The starting design was a 124-residue nanobody set against a thioredoxin family protein from Thermodesulfobacteriota. It covered a target helix, the loop after it and the neighbouring strand, using both its CDR loops and its framework.

Target sequence: MKIEVLGSGCKKCEELYENTKTALFELQKDIILEKISDVNYIAKMGVFMTPALVINGNVVSVGKSLSKDEIKTKILEYSKNE

Starting design: QVQLVESGGGLVQAGGSLRLSCAASERLSRLEPMGWFRQAPGKEREFVAAIRLSDGTTDYADSVKGRFTISRDNNKNTISLQMNSLKPEDTAVYYCAARLPSPDPDRPNLKIHWGQGTQVTVSS

Folding the sequences together gives this model.
Amino acid sequence: MKIEVLGSGCKKCEELYENTKTALFELQKDIILEKISDVNYIAKMGVFMTPALVINGNVVSVGKSLSKDEIKTKILEYSKNE
Amino acid sequence: QVQLVESGGGLVQAGGSLRLSCAASERLSRLEPMGWFRQAPGKEREFVAAIRLSDGTTDYADSVKGRFTISRDNNKNTISLQMNSLKPEDTAVYYCAARLPSPDPDRPNLKIHWGQGTQVTVSS
């Protein structure tokens, strides 16, 4: 499973990143989480508003900070595809 | 390497209390988050409580809310789990867990470090 948080340096971006780390800890997931700030990469993913959460190449949220529990739900939903 | 050592487990009657402690080989400021998990025989290990050491935010599994309290002691370099109103269903091996922050904040190592566990047995 590959999880990416697109965007950095804004309040919502940092909140999404921290909430994602907490969600993964509570789910007991030993995975690599990437924080991506490269604007060319973000644009190639079709994301025009940060932050974004990407799970296994799927953009699952754009332009908002999800709660820890919302992120846990998304991770569990998309972990079935791996 | 981070080492986590649990203590404070034991046998207690239902309705009683125990306090678990977890000593870390790294300073608590270098561990984020820390928490407690438990595993009863024949069951999967489950989340119990966590503390985000950067801001003190705590979270609890629904089954322990109002009965268990996670706390930190920077002077002793420990976290603790105060367990009140214990039930036989709380019988499990309790594990301390933590993550080290990555030297590269954009690529954190999310590997969870586990203690050896401490047995908690609640008799009826």

Residues are numbered sequentially along each chain, not by an antibody scheme. Every structure and binding outcome here came from computation rather than experiment.

The target's F25 lay among the binder's P33, F37, A50, A97, R99 and I112. Framework residues F37, R45 and W114 met the target's Q28, while CDR3 ran alongside target residues I31 to K35. Each step made one or more swaps in the parent, meaning the best design so far.

Step 1 was R107V, in CDR3, and the variant was predicted to bind about as well as the parent. The arginine had formed a salt bridge with the target's E34, which valine cannot do. The variant could not be placed reliably on the target, so the tie was weak evidence that the bridge was dispensable. The parent stayed.

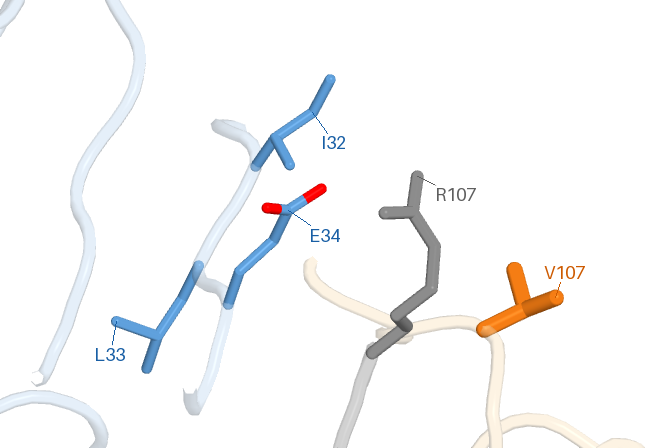
R107V is shown by target residues I32, L33 and E34, with the old side chain gray, the new one orange and the target's residues blue. Here and below, any dashes link polar atoms that lie close in one sampled model; only those that persist from model to model count as bonds in the text.

Step 2 tried R52A, in CDR2, and predicted binding moved in neither direction. The arginine had only grazed the target's E18, N19 and T22. Alanine made no lasting contact, while the binder's D59 gained packing against the target's K68. The long side chain had apparently contributed little, and the swap was not kept.

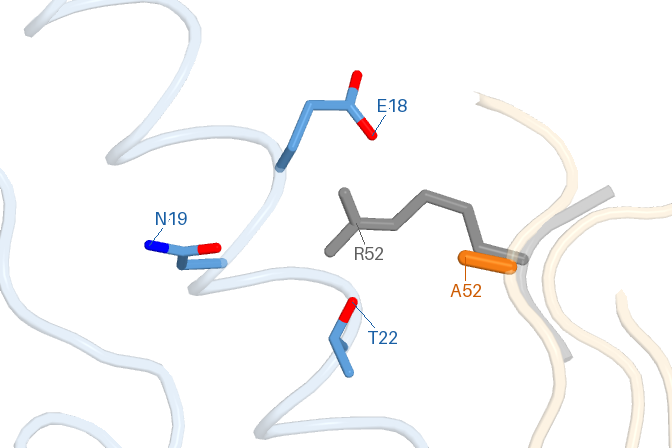
R52A is shown with target residues E18, N19 and T22.

In step 3, what P33S did to predicted binding was reduce it. This CDR1 proline had rested against the target's F25, and with serine the model found no convincing arrangement of the complex. A small polar side chain plausibly offered the aromatic ring too little nonpolar surface. The parent was retained.

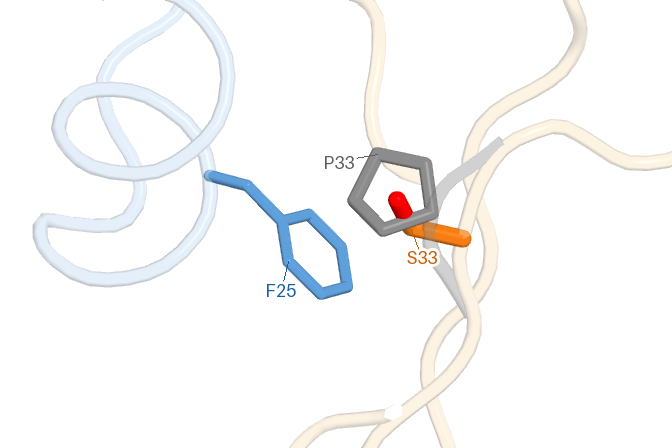
P33S is shown with the target's F25.

Step 4 paired A98M with P101I, both in CDR3, and the modelling suggested better binding. Position 98 only brushed the target's F25 before and after, and position 101 had no persistent contact in either form. The binder's D59 also came near the target's like-charged D69, hardly an obvious benefit. The contacts did not explain the gain, and neither swap could be credited alone. Both passed into the new parent.

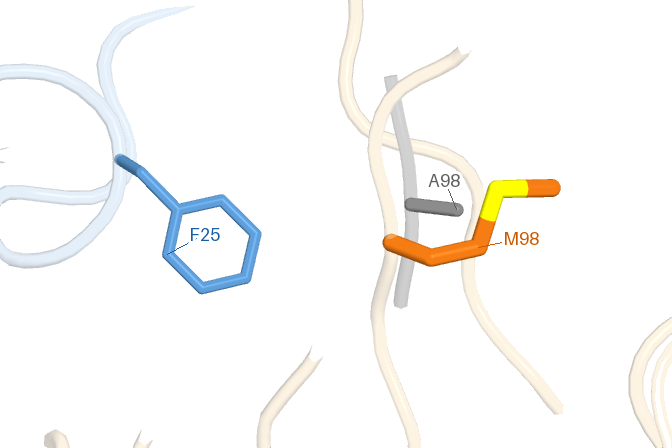
A98M is shown with the target's F25.

Step 5 was A97Y, and the variant was predicted to bind far more weakly than the parent. The alanine, at the base of CDR3, had sat against the target's F25, and the tyrosine variant had no dependable placement. The likely reason was crowding, since a methyl group fits where another aromatic ring may not. The swap was dropped.

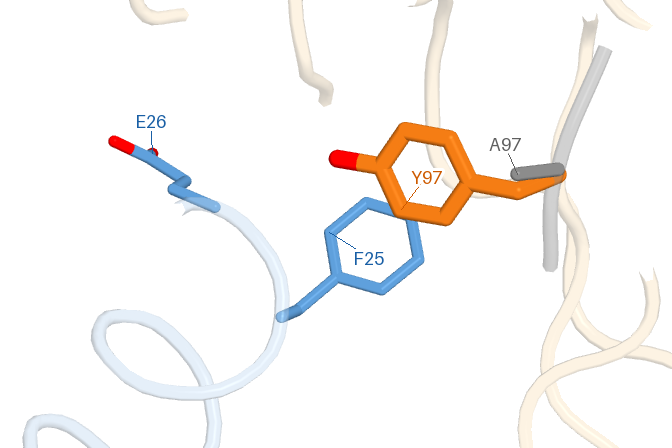
A97Y, laid onto the earlier design's pose, is shown with target residues F25 and E26.

Step 6 made P108S, in CDR3, and predicted binding went sharply upward. Proline had leaned on the target's Y17 and L33. Serine hydrogen-bonded to Y17 through both side chain and backbone, and formed a backbone-to-backbone hydrogen bond with L33. Nearby in the binder, P105 lost its hydrogen bond to Y17, but D106 gained a salt bridge with the target's K35, and R107 and N109 settled against E34 and I32 respectively.

Proline has no backbone NH to donate and restricts the shape of the chain. Replacing it probably let CDR3 pair more closely with the target's strand. This variant became the parent.

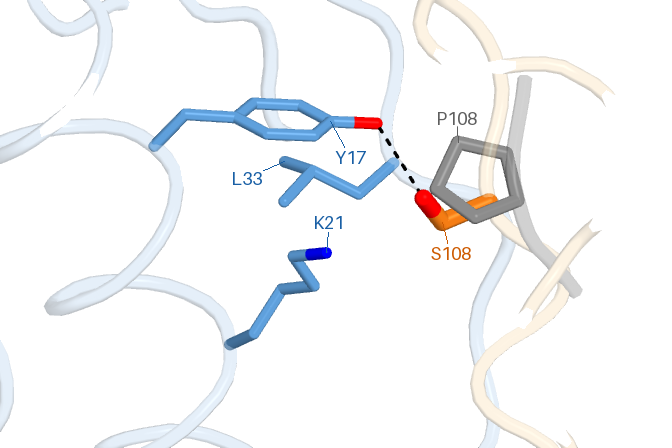
P108S is shown with target residues Y17, K21 and L33.

In step 7, D106T did essentially nothing to predicted binding. Threonine kept the backbone hydrogen bond with the target's K35 but gave up the salt bridge, and the binder's R107 lost its packing against E34. The backbone bond seemed to matter more here than the charge. The parent kept its aspartate.

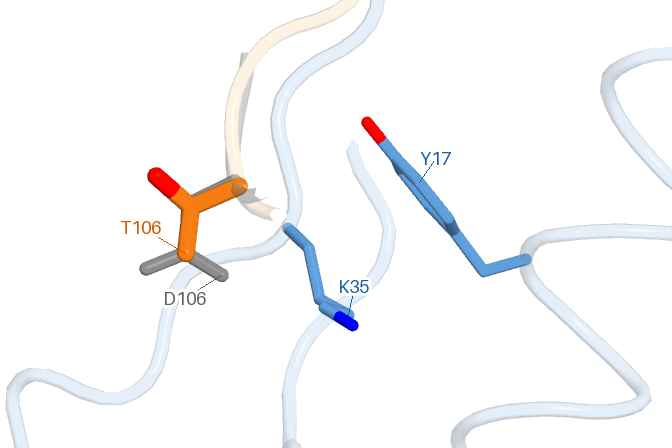
D106T is shown with target residues Y17 and K35.

Step 8 introduced P33K, and the computation pointed to better binding. Lysine lay against the target's F25, as proline had, and the binder's R99 gained packing against the target's K21. Lysine carries its charge at the end of a hydrocarbon chain, so it can present nonpolar surface to a ring. That would fit both proline and lysine faring better than serine, although serine was tried in an earlier parent. K33 was carried forward.

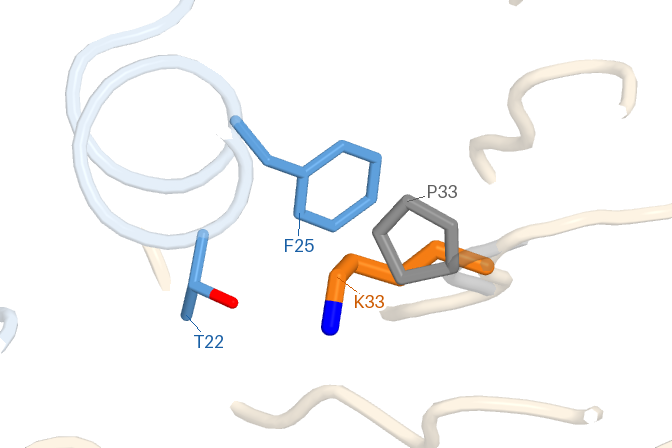
P33K is shown with target residues T22 and F25.

Step 9 was S108D, and variant and parent were predicted to bind about equally. Aspartate kept a side-chain hydrogen bond to the target's Y17 and the backbone pairing with L33. It also packed against Y17 and formed a salt bridge with K21. However, its backbone bond to Y17 disappeared, as did the binder's D106 bridge to K35, N109 packing on I32 and L110 packing on I31. Gains and losses may have cancelled, and serine remained.

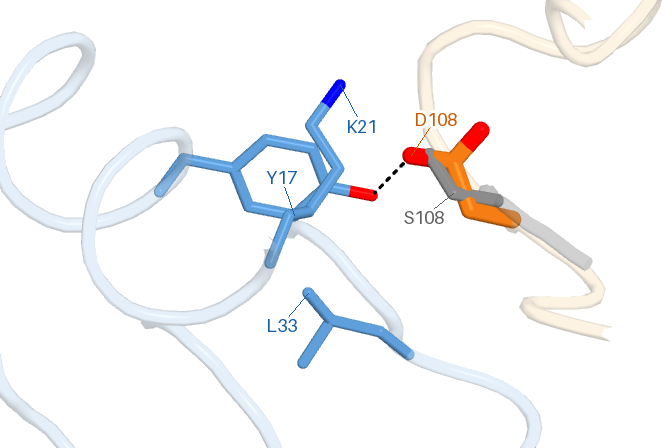
S108D is shown with target residues Y17, K21 and L33.

Step 10 combined G35R in CDR1 with R52M in CDR2, and predicted binding fell steeply. The glycine had been at the fringe of the target's F25 and the arginine at the fringe of E18. No trustworthy complex emerged for the variant. Because position 52 had tolerated alanine, the likelier culprit was a bulky arginine forced in near F25, but the pair did not isolate it. Neither swap was kept.

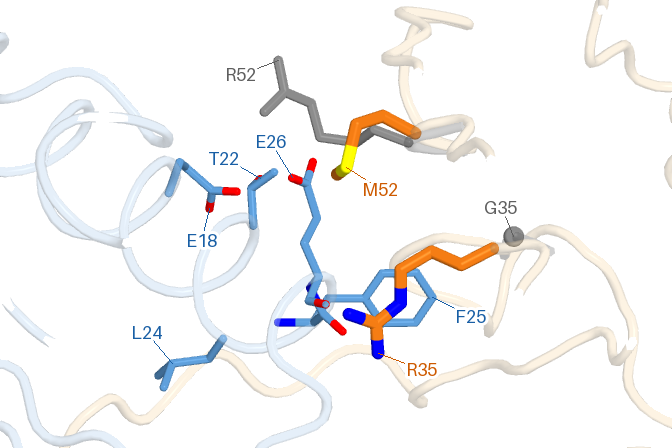
G35R and R52M, laid onto the earlier design's pose, are shown with target residues E18, T22, L24, F25 and E26.

In step 11, D59Q in CDR2 left predicted binding essentially where it was. The aspartate had formed a salt bridge with the target's K68 while lying near the like-charged E26. Neutral glutamine shed both interactions and rested against T22, and the binder's F47 gained contact with F25. Removing an attraction together with a repulsion plausibly came out even. The parent was unchanged.

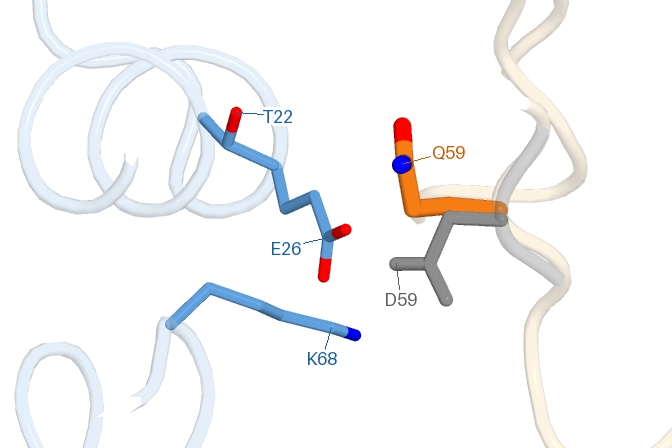
D59Q is shown with target residues T22, E26 and K68.

Step 12 paired D106Y with L110F, and the modelling suggested poorer binding. Tyrosine kept the backbone bond to the target's K35 and replaced the salt bridge with packing. Leucine had nestled among the target's K21, L24, I31 and L33. Phenylalanine held the backbone bond to I31 but packed only against K21 and L33, and the binder's S108 lost its backbone bond to Y17. A flat ring may have suited this patch less well than a branched chain, though either swap could have been responsible. Both were discarded.

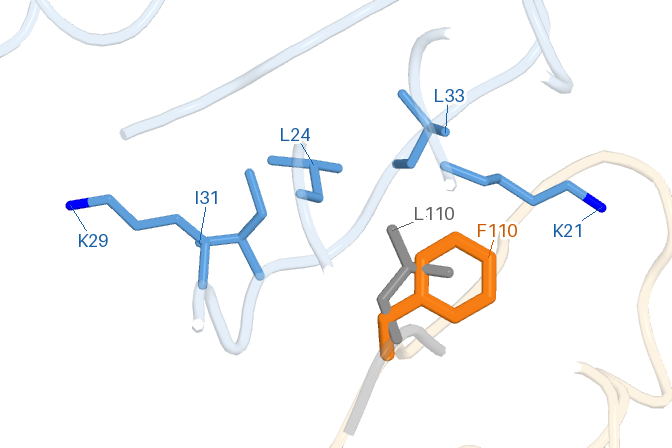
L110F is shown with target residues K21, L24, K29, I31 and L33.

Step 13 returned to D106T, now in the parent carrying K33, and the two were predicted to bind about the same. Again the salt bridge with the target's K35 vanished while the backbone bond held, supporting the reading from step 7. The swap was not adopted.

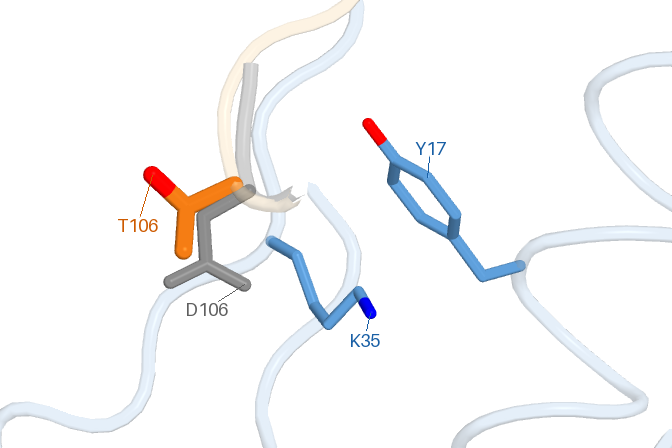
D106T is shown with target residues Y17 and K35.

Step 14 joined E32P in CDR1 with R107N in CDR3, and predicted binding dropped a long way. The binder's E32 had been near the target's like-charged E18, while R107 had lain against I32 and bridged to E34. The variant's position on the target could not be established. Proline may have distorted CDR1 beside K33, or the loss of arginine may have loosened CDR3, although R107V had tied with an earlier parent. The cause stayed unresolved, and the parent stood.

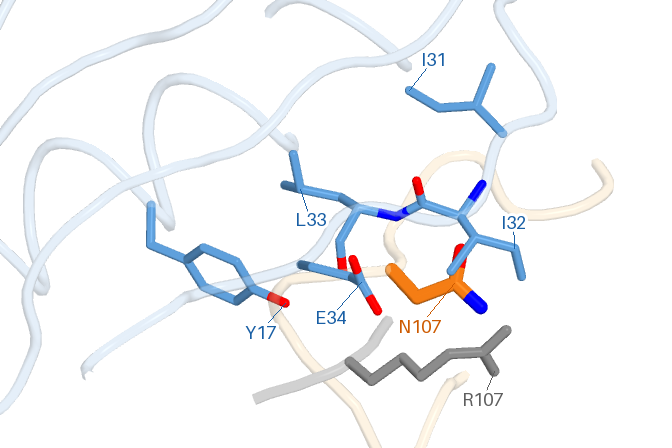
R107N, laid onto the earlier design's pose, is shown with target residues Y17, I31, I32, L33 and E34.

In step 15, R52D made no real difference to predicted binding. Where arginine had skimmed the target's E18, aspartate placed a like charge near it, while the binder's E32 gained a salt bridge with the target's K21. Tolerance of both alanine and a charge reversal suggested that position 52 was peripheral. The parent kept its arginine.

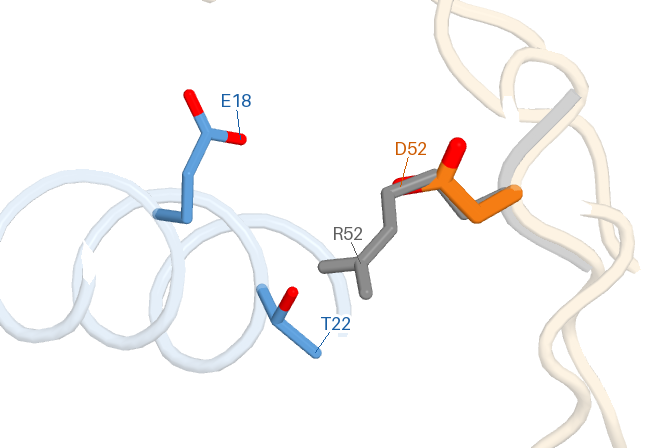
R52D is shown with target residues E18 and T22.

Step 16 tried D106Q, and the computation indicated unchanged binding. Like threonine, glutamine preserved the backbone hydrogen bond with the target's K35 without a salt bridge. This position again appeared to work mainly through its main chain, and the swap was not kept.

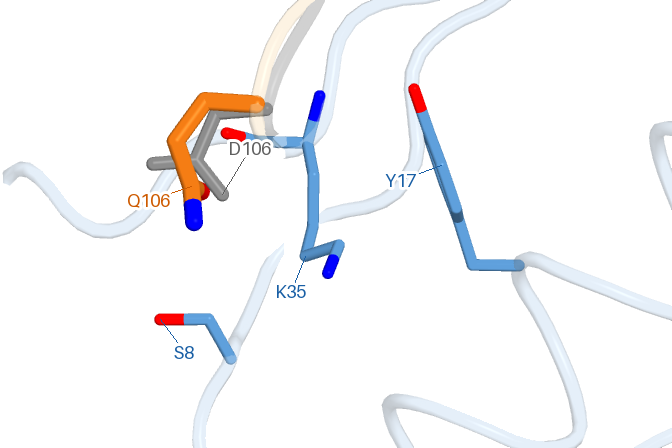
D106Q is shown with target residues S8, Y17 and K35.

The best design overall was the parent established in step 8, carrying P33K, A98M, P101I and P108S. It was predicted to bind far better than the start, and its interface was modelled with confidence.

Final design: QVQLVESGGGLVQAGGSLRLSCAASERLSRLEKMGWFRQAPGKEREFVAAIRLSDGTTDYADSVKGRFTISRDNNKNTISLQMNSLKPEDTAVYYCAMRLISPDPDRSNLKIHWGQGTQVTVSS

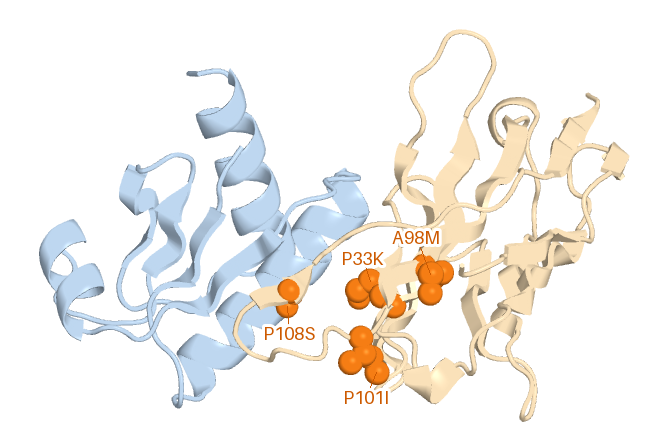
The whole final complex is shown with the target pale blue, the binder pale orange and the side chains that differ from the start as orange spheres.

Taken together, the predictions favored a binder that enclosed the target's F25 without crowding it. That meant a small residue at binder position 97 and a side chain with some hydrocarbon surface at 33, where lysine did best. Framework residues F37, R45 and W114 held the target's Q28, though they were never varied. Along the target's strand, the predictions favored CDR3 backbone hydrogen bonds to I31, L33 and K35, with a small polar residue at 108, serine or aspartate, reaching Y17. Leucine at 110 and the M98 and I101 pair were worth retaining, on evidence from double swaps only.

Charge at binder positions 52, 59 and 106 made little predicted difference. The choices to avoid were proline at 108, serine at 33 and a large ring at 97. The predictions also disfavored G35R with R52M, D106Y with L110F, and E32P with R107N, each judged only as a pair.